# Substitutions in an antibody Fv against Sm protein F

The target was Sm protein F from saccharomyceta: MSSFQPINPKPFLKTLIGKQVIVRLKWNKTEYKGTLISIDNYMNLQLDKTSEVIYEDGEKKEEVIGEIFIRCNNVLFIREDKEVQNGSDSGEADVKMEDGN

The starting Fv, numbered sequentially along each chain, was: VH: QVQLQQSGPGLVKPSQTLSLTCGISGDSITSIRSSWNWLRQSPSRGLEWLGRTAYRDSWRNDYAVSMKSRITINPDTSRNQFSLQLNSVTPEDTAVYYCARGYEDRRFPGSIAFDVWGRGTLVTVSS VL: QSVLTQPPSASGTPGQRVTISCSGSSSNIGINLVNWYQQVPGKPPKLLIYYNNYRPSGVSDRFSGSKSGTSASLAISGLQSEDEADYYCEAWDDSLDGSVFGGGTKLTVL

All structures and binding outcomes here were predicted by computation, and none was measured.

## Round 1: VH R33Y + VL N32D

With VH R33Y + VL N32D made, binding was predicted to be better than that of the starting design, which could not be placed reliably on the target. VH Tyr33 now lay against target Glu52 and hydrogen-bonded to it, while VL Asp32 formed a salt bridge with target Arg71. Either pairing could have helped anchor the Fv. This variant became the incumbent.

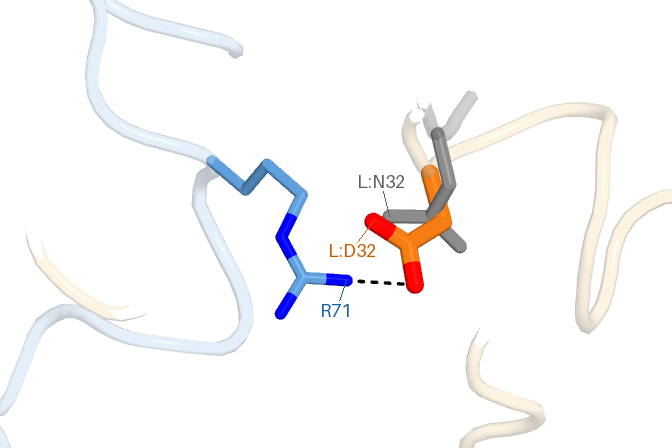
VL N32D is shown near target Arg71, with the old side chain gray, the new one orange and the target's residues blue. Only one of the repeated predictions is pictured each time, with dashes for its possible hydrogen bonds; only those that persist from model to model count as bonds in the text.

## Round 2: VL D94E

With the incumbent as the baseline, VL D94E kept predicted affinity about level. VL Asp94 had touched and hydrogen-bonded to target Asn73, and the longer glutamate kept the contact without the bond. That bond apparently contributed little here. The substitution was not kept.

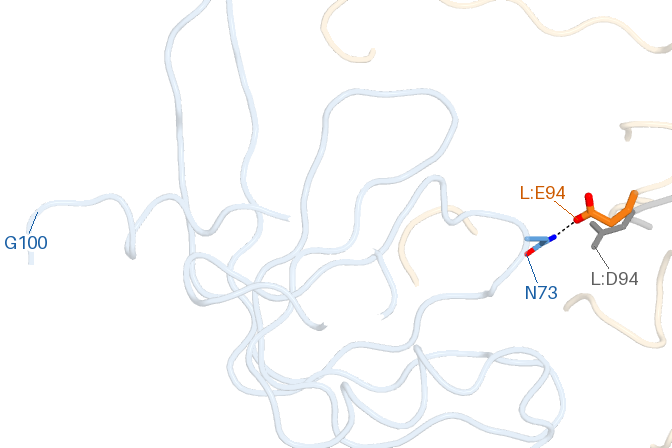
VL D94E is shown with target Asn73 and Gly100.

## Round 3: VH Y33V + VH R56Y

According to the prediction, the VH Y33V + VH R56Y variant bound far worse than the incumbent. No dependable binding arrangement emerged. Valine lacked the reach and hydroxyl that VH Tyr33 had offered target Glu52, but VH Arg56, which had rested on target Trp27 and Asn28, changed too, so the cause remained open. Both substitutions were dropped.

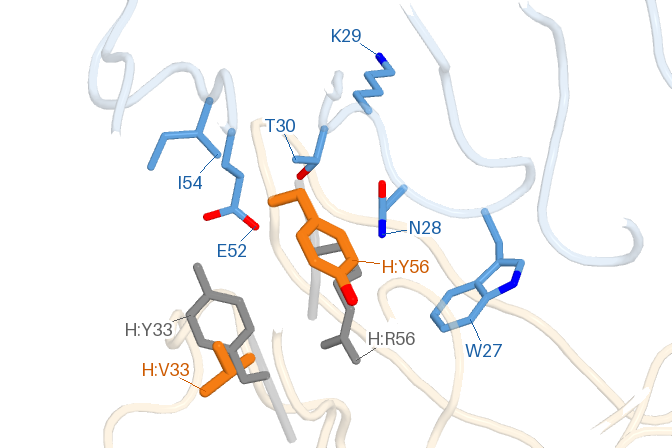
VH Y33V + VH R56Y is shown with target Trp27, Asn28, Glu52 and Ile54.

## Round 4: VH S58R + VH P109I + VH S111W

The combination VH S58R + VH P109I + VH S111W brought an improvement in predicted binding. In CDR-H3, VH Pro109 had touched target Tyr32, Ile68 and Ile70. Isoleucine met target Leu25, Tyr32 and Ile70 and made main-chain hydrogen bonds with target Phe69 and Arg71, plausibly helped by the backbone NH that proline lacks. VH Ser111 had only grazed the target, whereas tryptophan spread over target Asn44, Phe69, Ile70 and Arg71.

VH position 58 made no lasting contact before or after, so the CDR-H3 pair seemed the likelier source of the gain. Some contacts disappeared, including a hydrogen bond from VH Arg60 to the backbone of target Trp27. All three substitutions were carried forward.

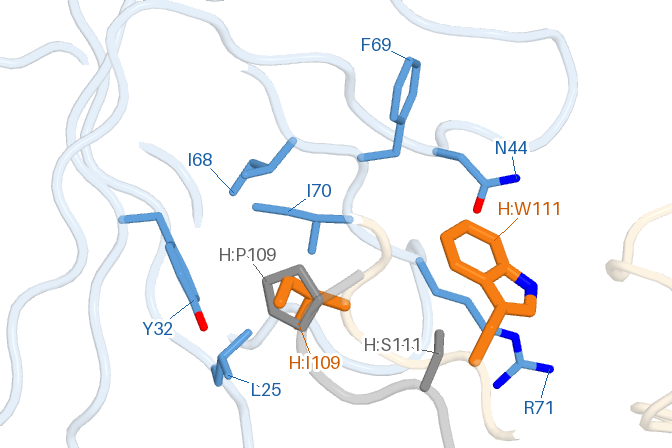
VH P109I + VH S111W is shown with target Leu25, Tyr32, Asn44 and Ile68 through Arg71.

## Round 5: VL D32E + VL W92L

Introducing VL D32E + VL W92L raised predicted binding. VL Glu32 preserved the salt bridge to target Arg71, and VL Leu92 leaned on that arginine as tryptophan had. Elsewhere, VH Asp57 stopped packing against target Trp27. A longer acid and a smaller hydrophobic residue may have fitted the arginine better, but the contacts did not explain the gain. Both substitutions joined the incumbent.

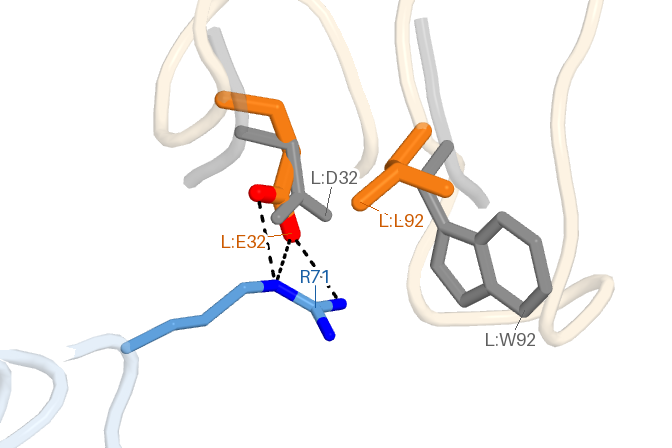
VL D32E + VL W92L is shown with target Arg71.

## Round 6: VH W111P

With VH W111P made, binding was expected to be much poorer. The Fv no longer had a credible position on the target. Proline removed the broad ring that had covered target Asn44 and Phe69 through Arg71, and it may also have distorted the loop by restricting its backbone. VH Trp111 stayed.

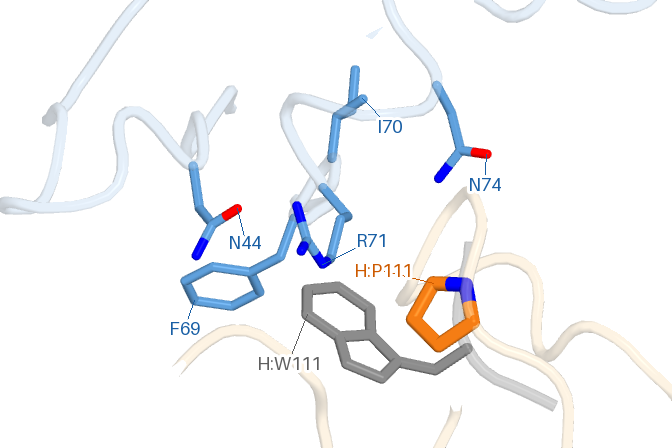
VH W111P is shown with target Asn44, Phe69, Ile70 and Arg71.

## Round 7: VH R56L + VH R106Y

Relative to the incumbent, VH R56L + VH R106Y lowered predicted affinity sharply. VH Arg106 had formed salt bridges with target Glu52 and Glu63, while the uncharged tyrosine settled against target Ile65. VH Leu56 only brushed target Trp27 and Asn28. The Fv also shifted, and VH Trp111 lost its packing against target Phe69. Lost charge pairing was a plausible cause, though not an isolated one. The pair was rejected.

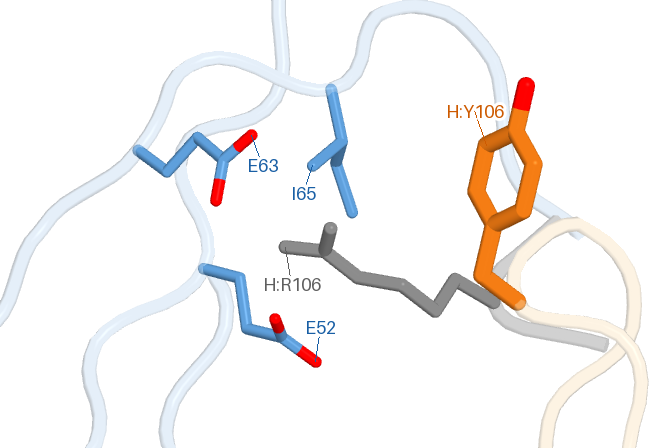
VH R106Y is shown with target Glu52, Glu63 and Ile65.

## Round 8: VH R107K + VH I109S

In the prediction, the VH R107K + VH I109S variant bound worse than the incumbent. Both positions kept their main-chain hydrogen bonds. VH Lys107 added a bond to the backbone of target Ile65, and VH Ser109 added one to target Asn74, but serine gave up isoleucine's contacts with target Leu25 and Tyr32. The added polar contacts apparently did not repay the lost hydrophobic packing, and the incumbent stood.

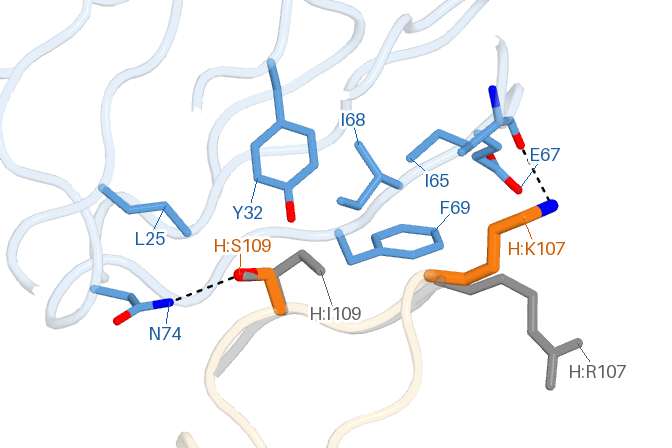
VH R107K + VH I109S is shown with target Leu25, Tyr32, Ile65, Phe69 and Asn74.

## Round 9: VH Y33F + VH D57S + VH R58L

Making VH Y33F + VH D57S + VH R58L produced a steep decline in predicted binding. Without a hydroxyl, VH Phe33 lost the hydrogen bond to target Glu52 and made no stable contact. VH Ser57 exchanged aspartate's packing against target Asn28 for a faint touch on target Ile54, and VH Leu58 lost a marginal contact with target Trp27. The first two losses looked more consequential, but their effects could not be separated. Nothing was kept.

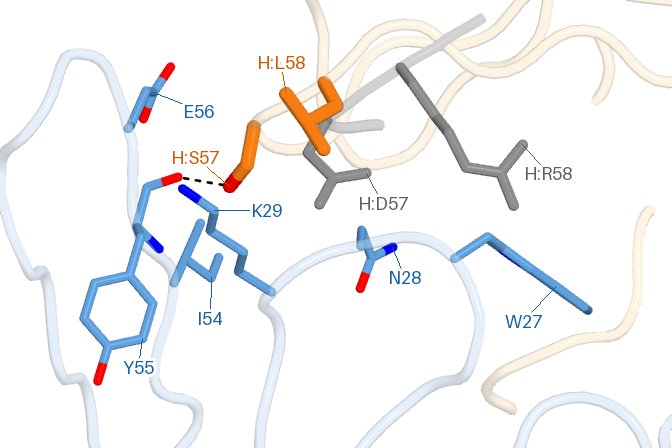
VH D57S + VH R58L is shown with target Trp27, Asn28 and Ile54.

## Round 10: VH F108Y + VH G110L + VL L92I

Introducing VH F108Y + VH G110L + VL L92I greatly lowered modelled binding. VH Tyr108 still met target Phe69, and VL Ile92 still met target Arg71. VH Leu110 pressed on target Arg71 and Asn74, which glycine had scarcely reached, while VH Ile109 lost contact with target Leu25. The added bulk may have pushed that neighbouring isoleucine out of place. All three substitutions were discarded.

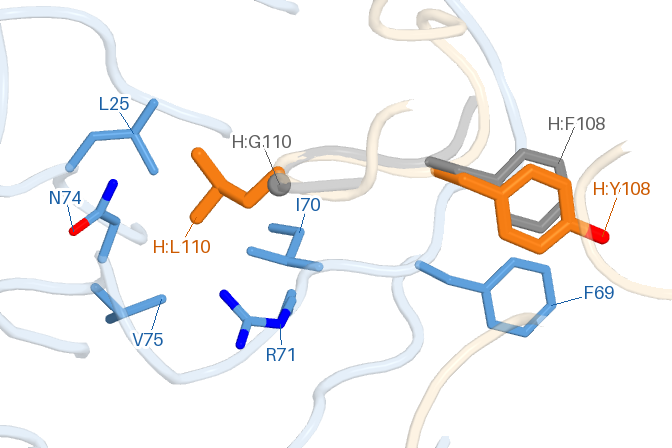
VH F108Y + VH G110L is shown with target Leu25, Phe69, Arg71 and Asn74.

## Round 11: VH R60E + VH W111D

Once VH R60E + VH W111D was made, binding was predicted to be far poorer. No trustworthy complex remained. VH Arg60 had lain against target Trp27, and VH Trp111 across the patch around target Phe69 and Ile70. A small charged aspartate probably suited that nonpolar surface badly, although the charge reversal at VH position 60 could also have contributed. The incumbent was retained.

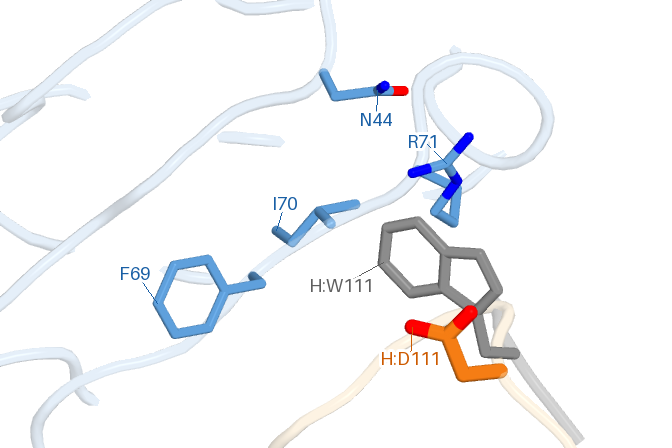
VH W111D is shown with target Asn44, Phe69, Ile70 and Arg71.

## Round 12: VH R106L + VH I109V

Against the incumbent, VH R106L + VH I109V lowered computed affinity by a wide margin. VH Val109 kept the same partners as isoleucine. VH Leu106, however, could form no salt bridges with target Glu52 and Glu63 and only skimmed the surface. Together with round 7, this suggested that the acidic patch needed a positive partner. Neither substitution was adopted.

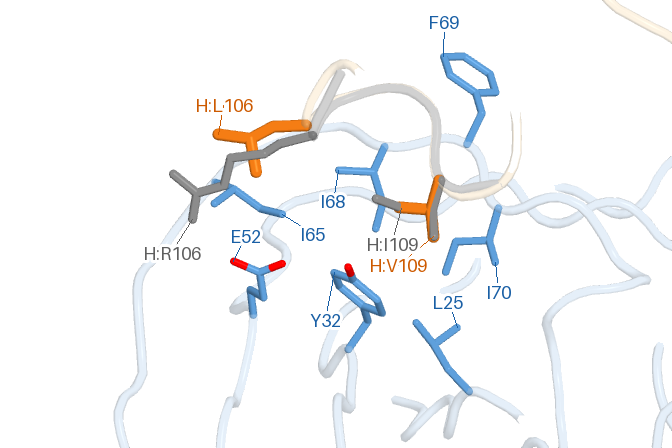
VH R106L + VH I109V is shown with target Leu25, Tyr32, Glu52, Ile65 and Ile70.

## Round 13: VH R58I + VL I31F

According to the prediction, the VH R58I + VL I31F variant bound about as well as the incumbent. VH Ile58 made fuller contact with target Trp27 than arginine had, VL Phe31 took over isoleucine's contact with target Tyr42, and VL Glu32 gained packing against target Arg71. The extra contact brought no evident benefit, and the incumbent remained.

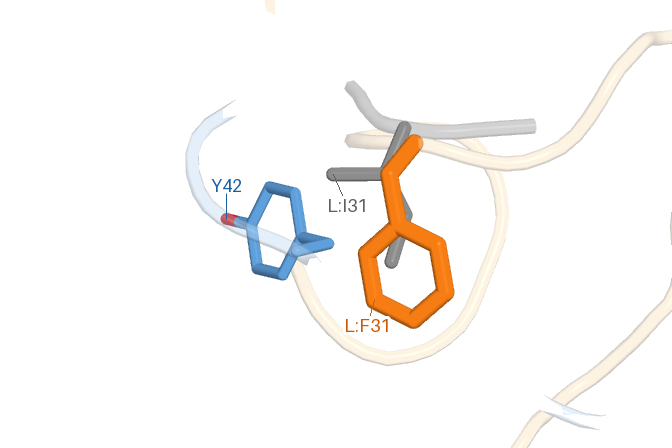
VL I31F is shown with target Tyr42.

## Round 14: VH F108L + VH I109F

The pair VH F108L + VH I109F gave a large decline in predicted binding. The Fv could no longer be positioned with confidence. A rigid phenyl ring may have been too large for the space VH Ile109 had occupied among target Leu25, Tyr32 and Ile70. VH Leu108 also lacked the aromatic ring that had met target Phe69, so either change could have been responsible. Both were dropped.

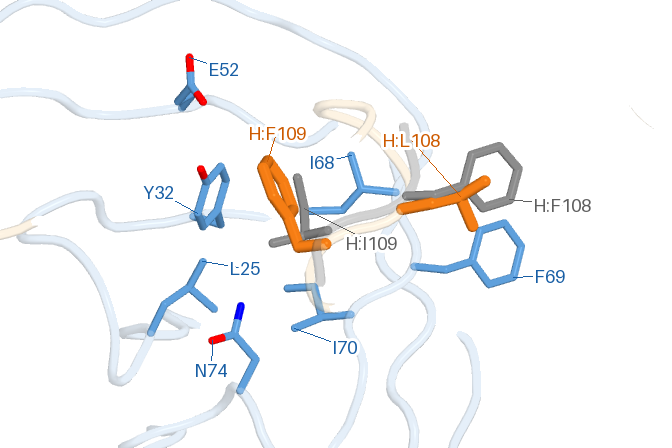
VH F108L + VH I109F is shown with target Leu25, Tyr32, Phe69 and Ile70.

## Round 15: VH I32V + VH G110N

Introducing VH I32V + VH G110N lowered predicted binding severely. VH Val32 lost only a glancing contact with target Ile54. VH Asn110 gained hydrogen bonds to target Asn74 and the backbone of target Arg71, but the salt bridge that VL Asp94 made with that arginine in the incumbent disappeared. As in round 10, a side chain at VH position 110 seemed to gain contacts at another residue's expense. The pair was set aside.

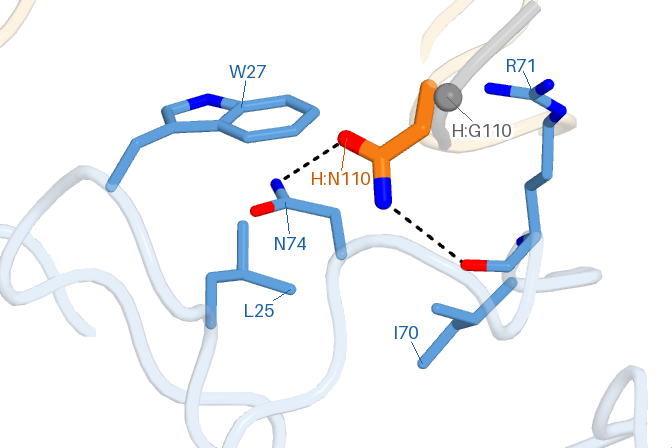
VH G110N is shown with target Ile70, Arg71 and Asn74.

## Round 16: VH F108V + VL D94E

With VH F108V + VL D94E in place, binding was expected to be poorer. The short VH Val108 hardly reached target Phe69, and VL Glu94 traded the salt bridge with target Arg71 for a light touch on target Asn73. VL D94E had been neutral in round 2, but it had broken no salt bridge then, so both losses could have mattered here. The incumbent held.

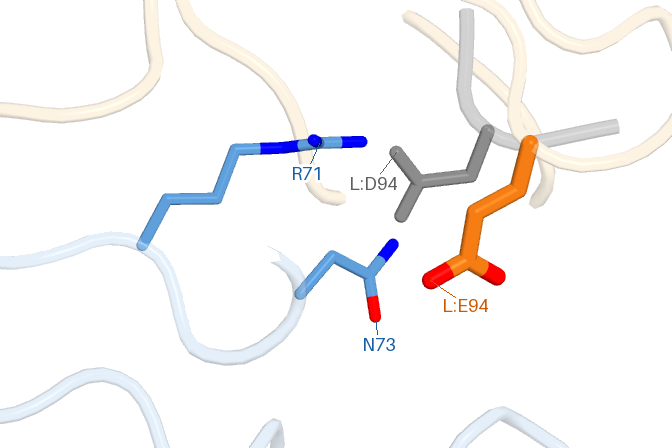
VL D94E is shown with target Arg71 and Asn73.

## Round 17: VH F108Y

Compared with the incumbent, VH F108Y left predicted affinity near baseline. Tyrosine rested on target Phe69 as phenylalanine had, suggesting that either ring would serve. This pointed to VH G110L or VL L92I as the likelier cause of the decline in round 10. VH Phe108 was retained.

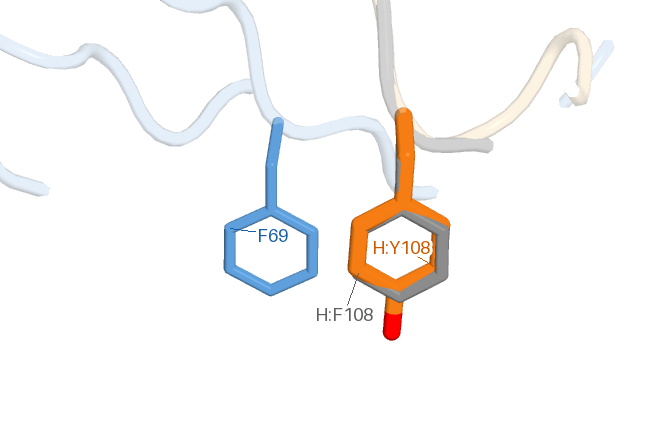
VH F108Y is shown with target Phe69.

## Round 18: VH R56G

As modelled, the VH R56G variant bound better than the incumbent. VH Arg56 had packed against target Asn28, whereas glycine made only slight contact with it and with target Trp27. Meanwhile, VH Tyr33 regained packing against target Glu52. Removing the side chain may have let the adjacent loops settle more favorably. It also suggested that simply losing this arginine had not caused the decline in round 7. The substitution was kept.

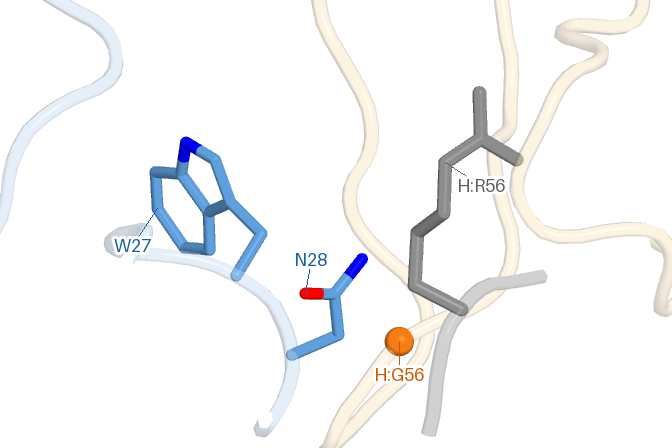
VH R56G is shown with target Trp27 and Asn28.

## The final design and what the target wanted

The best design came from round 18 and was predicted to bind far better than the start. It carried VH R33Y + R56G + S58R + P109I + S111W and VL N32E + W92L.

Its sequence was: VH: QVQLQQSGPGLVKPSQTLSLTCGISGDSITSIYSSWNWLRQSPSRGLEWLGRTAYGDRWRNDYAVSMKSRITINPDTSRNQFSLQLNSVTPEDTAVYYCARGYEDRRFIGWIAFDVWGRGTLVTVSS VL: QSVLTQPPSASGTPGQRVTISCSGSSSNIGIELVNWYQQVPGKPPKLLIYYNNYRPSGVSDRFSGSKSGTSASLAISGLQSEDEADYYCEALDDSLDGSVFGGGTKLTVL

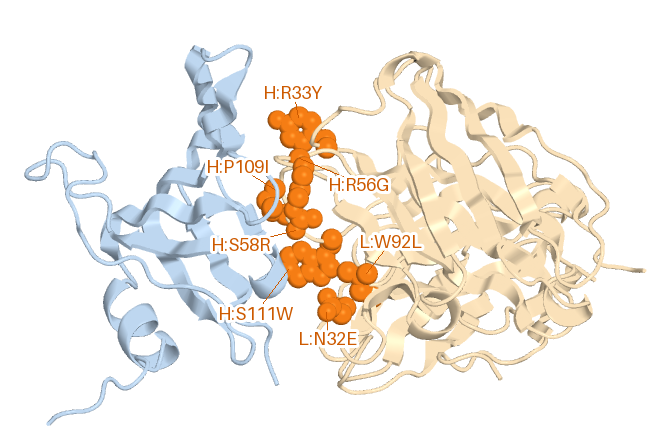
The whole final complex is shown with the target pale blue, the binder pale orange and the side chains that differ from the start as orange spheres.

The predictions favored an interface built around CDR-H3, with VH Arg107 and VH Ile109 bonding backbone to backbone with target Phe69, and VH Ile109 also with target Arg71. They favored an aromatic ring at VH position 108 against target Phe69, a branched aliphatic side chain at VH position 109 among target Leu25, Tyr32 and Ile70, glycine at VH position 110, and a broad tryptophan at VH position 111.

Around that core, they favored polar partners for the target's charges: VH Arg106 for target Glu52 and Glu63, VH Tyr33 for target Glu52, and VL Glu32 and VL Asp94 for target Arg71, with VL Leu92 packed alongside. Glycine was preferred to arginine at VH position 56, while VH position 58 and VL position 31 appeared more tolerant.

The predictions disfavored variants that removed the charge of VH Arg106 or the hydroxyl of VH Tyr33, lost the ring at VH position 108 or 111, put serine or phenylalanine at VH position 109, or added bulk at VH position 110. Apart from VH W111P, these changes all came with others, so their individual costs remained inferences.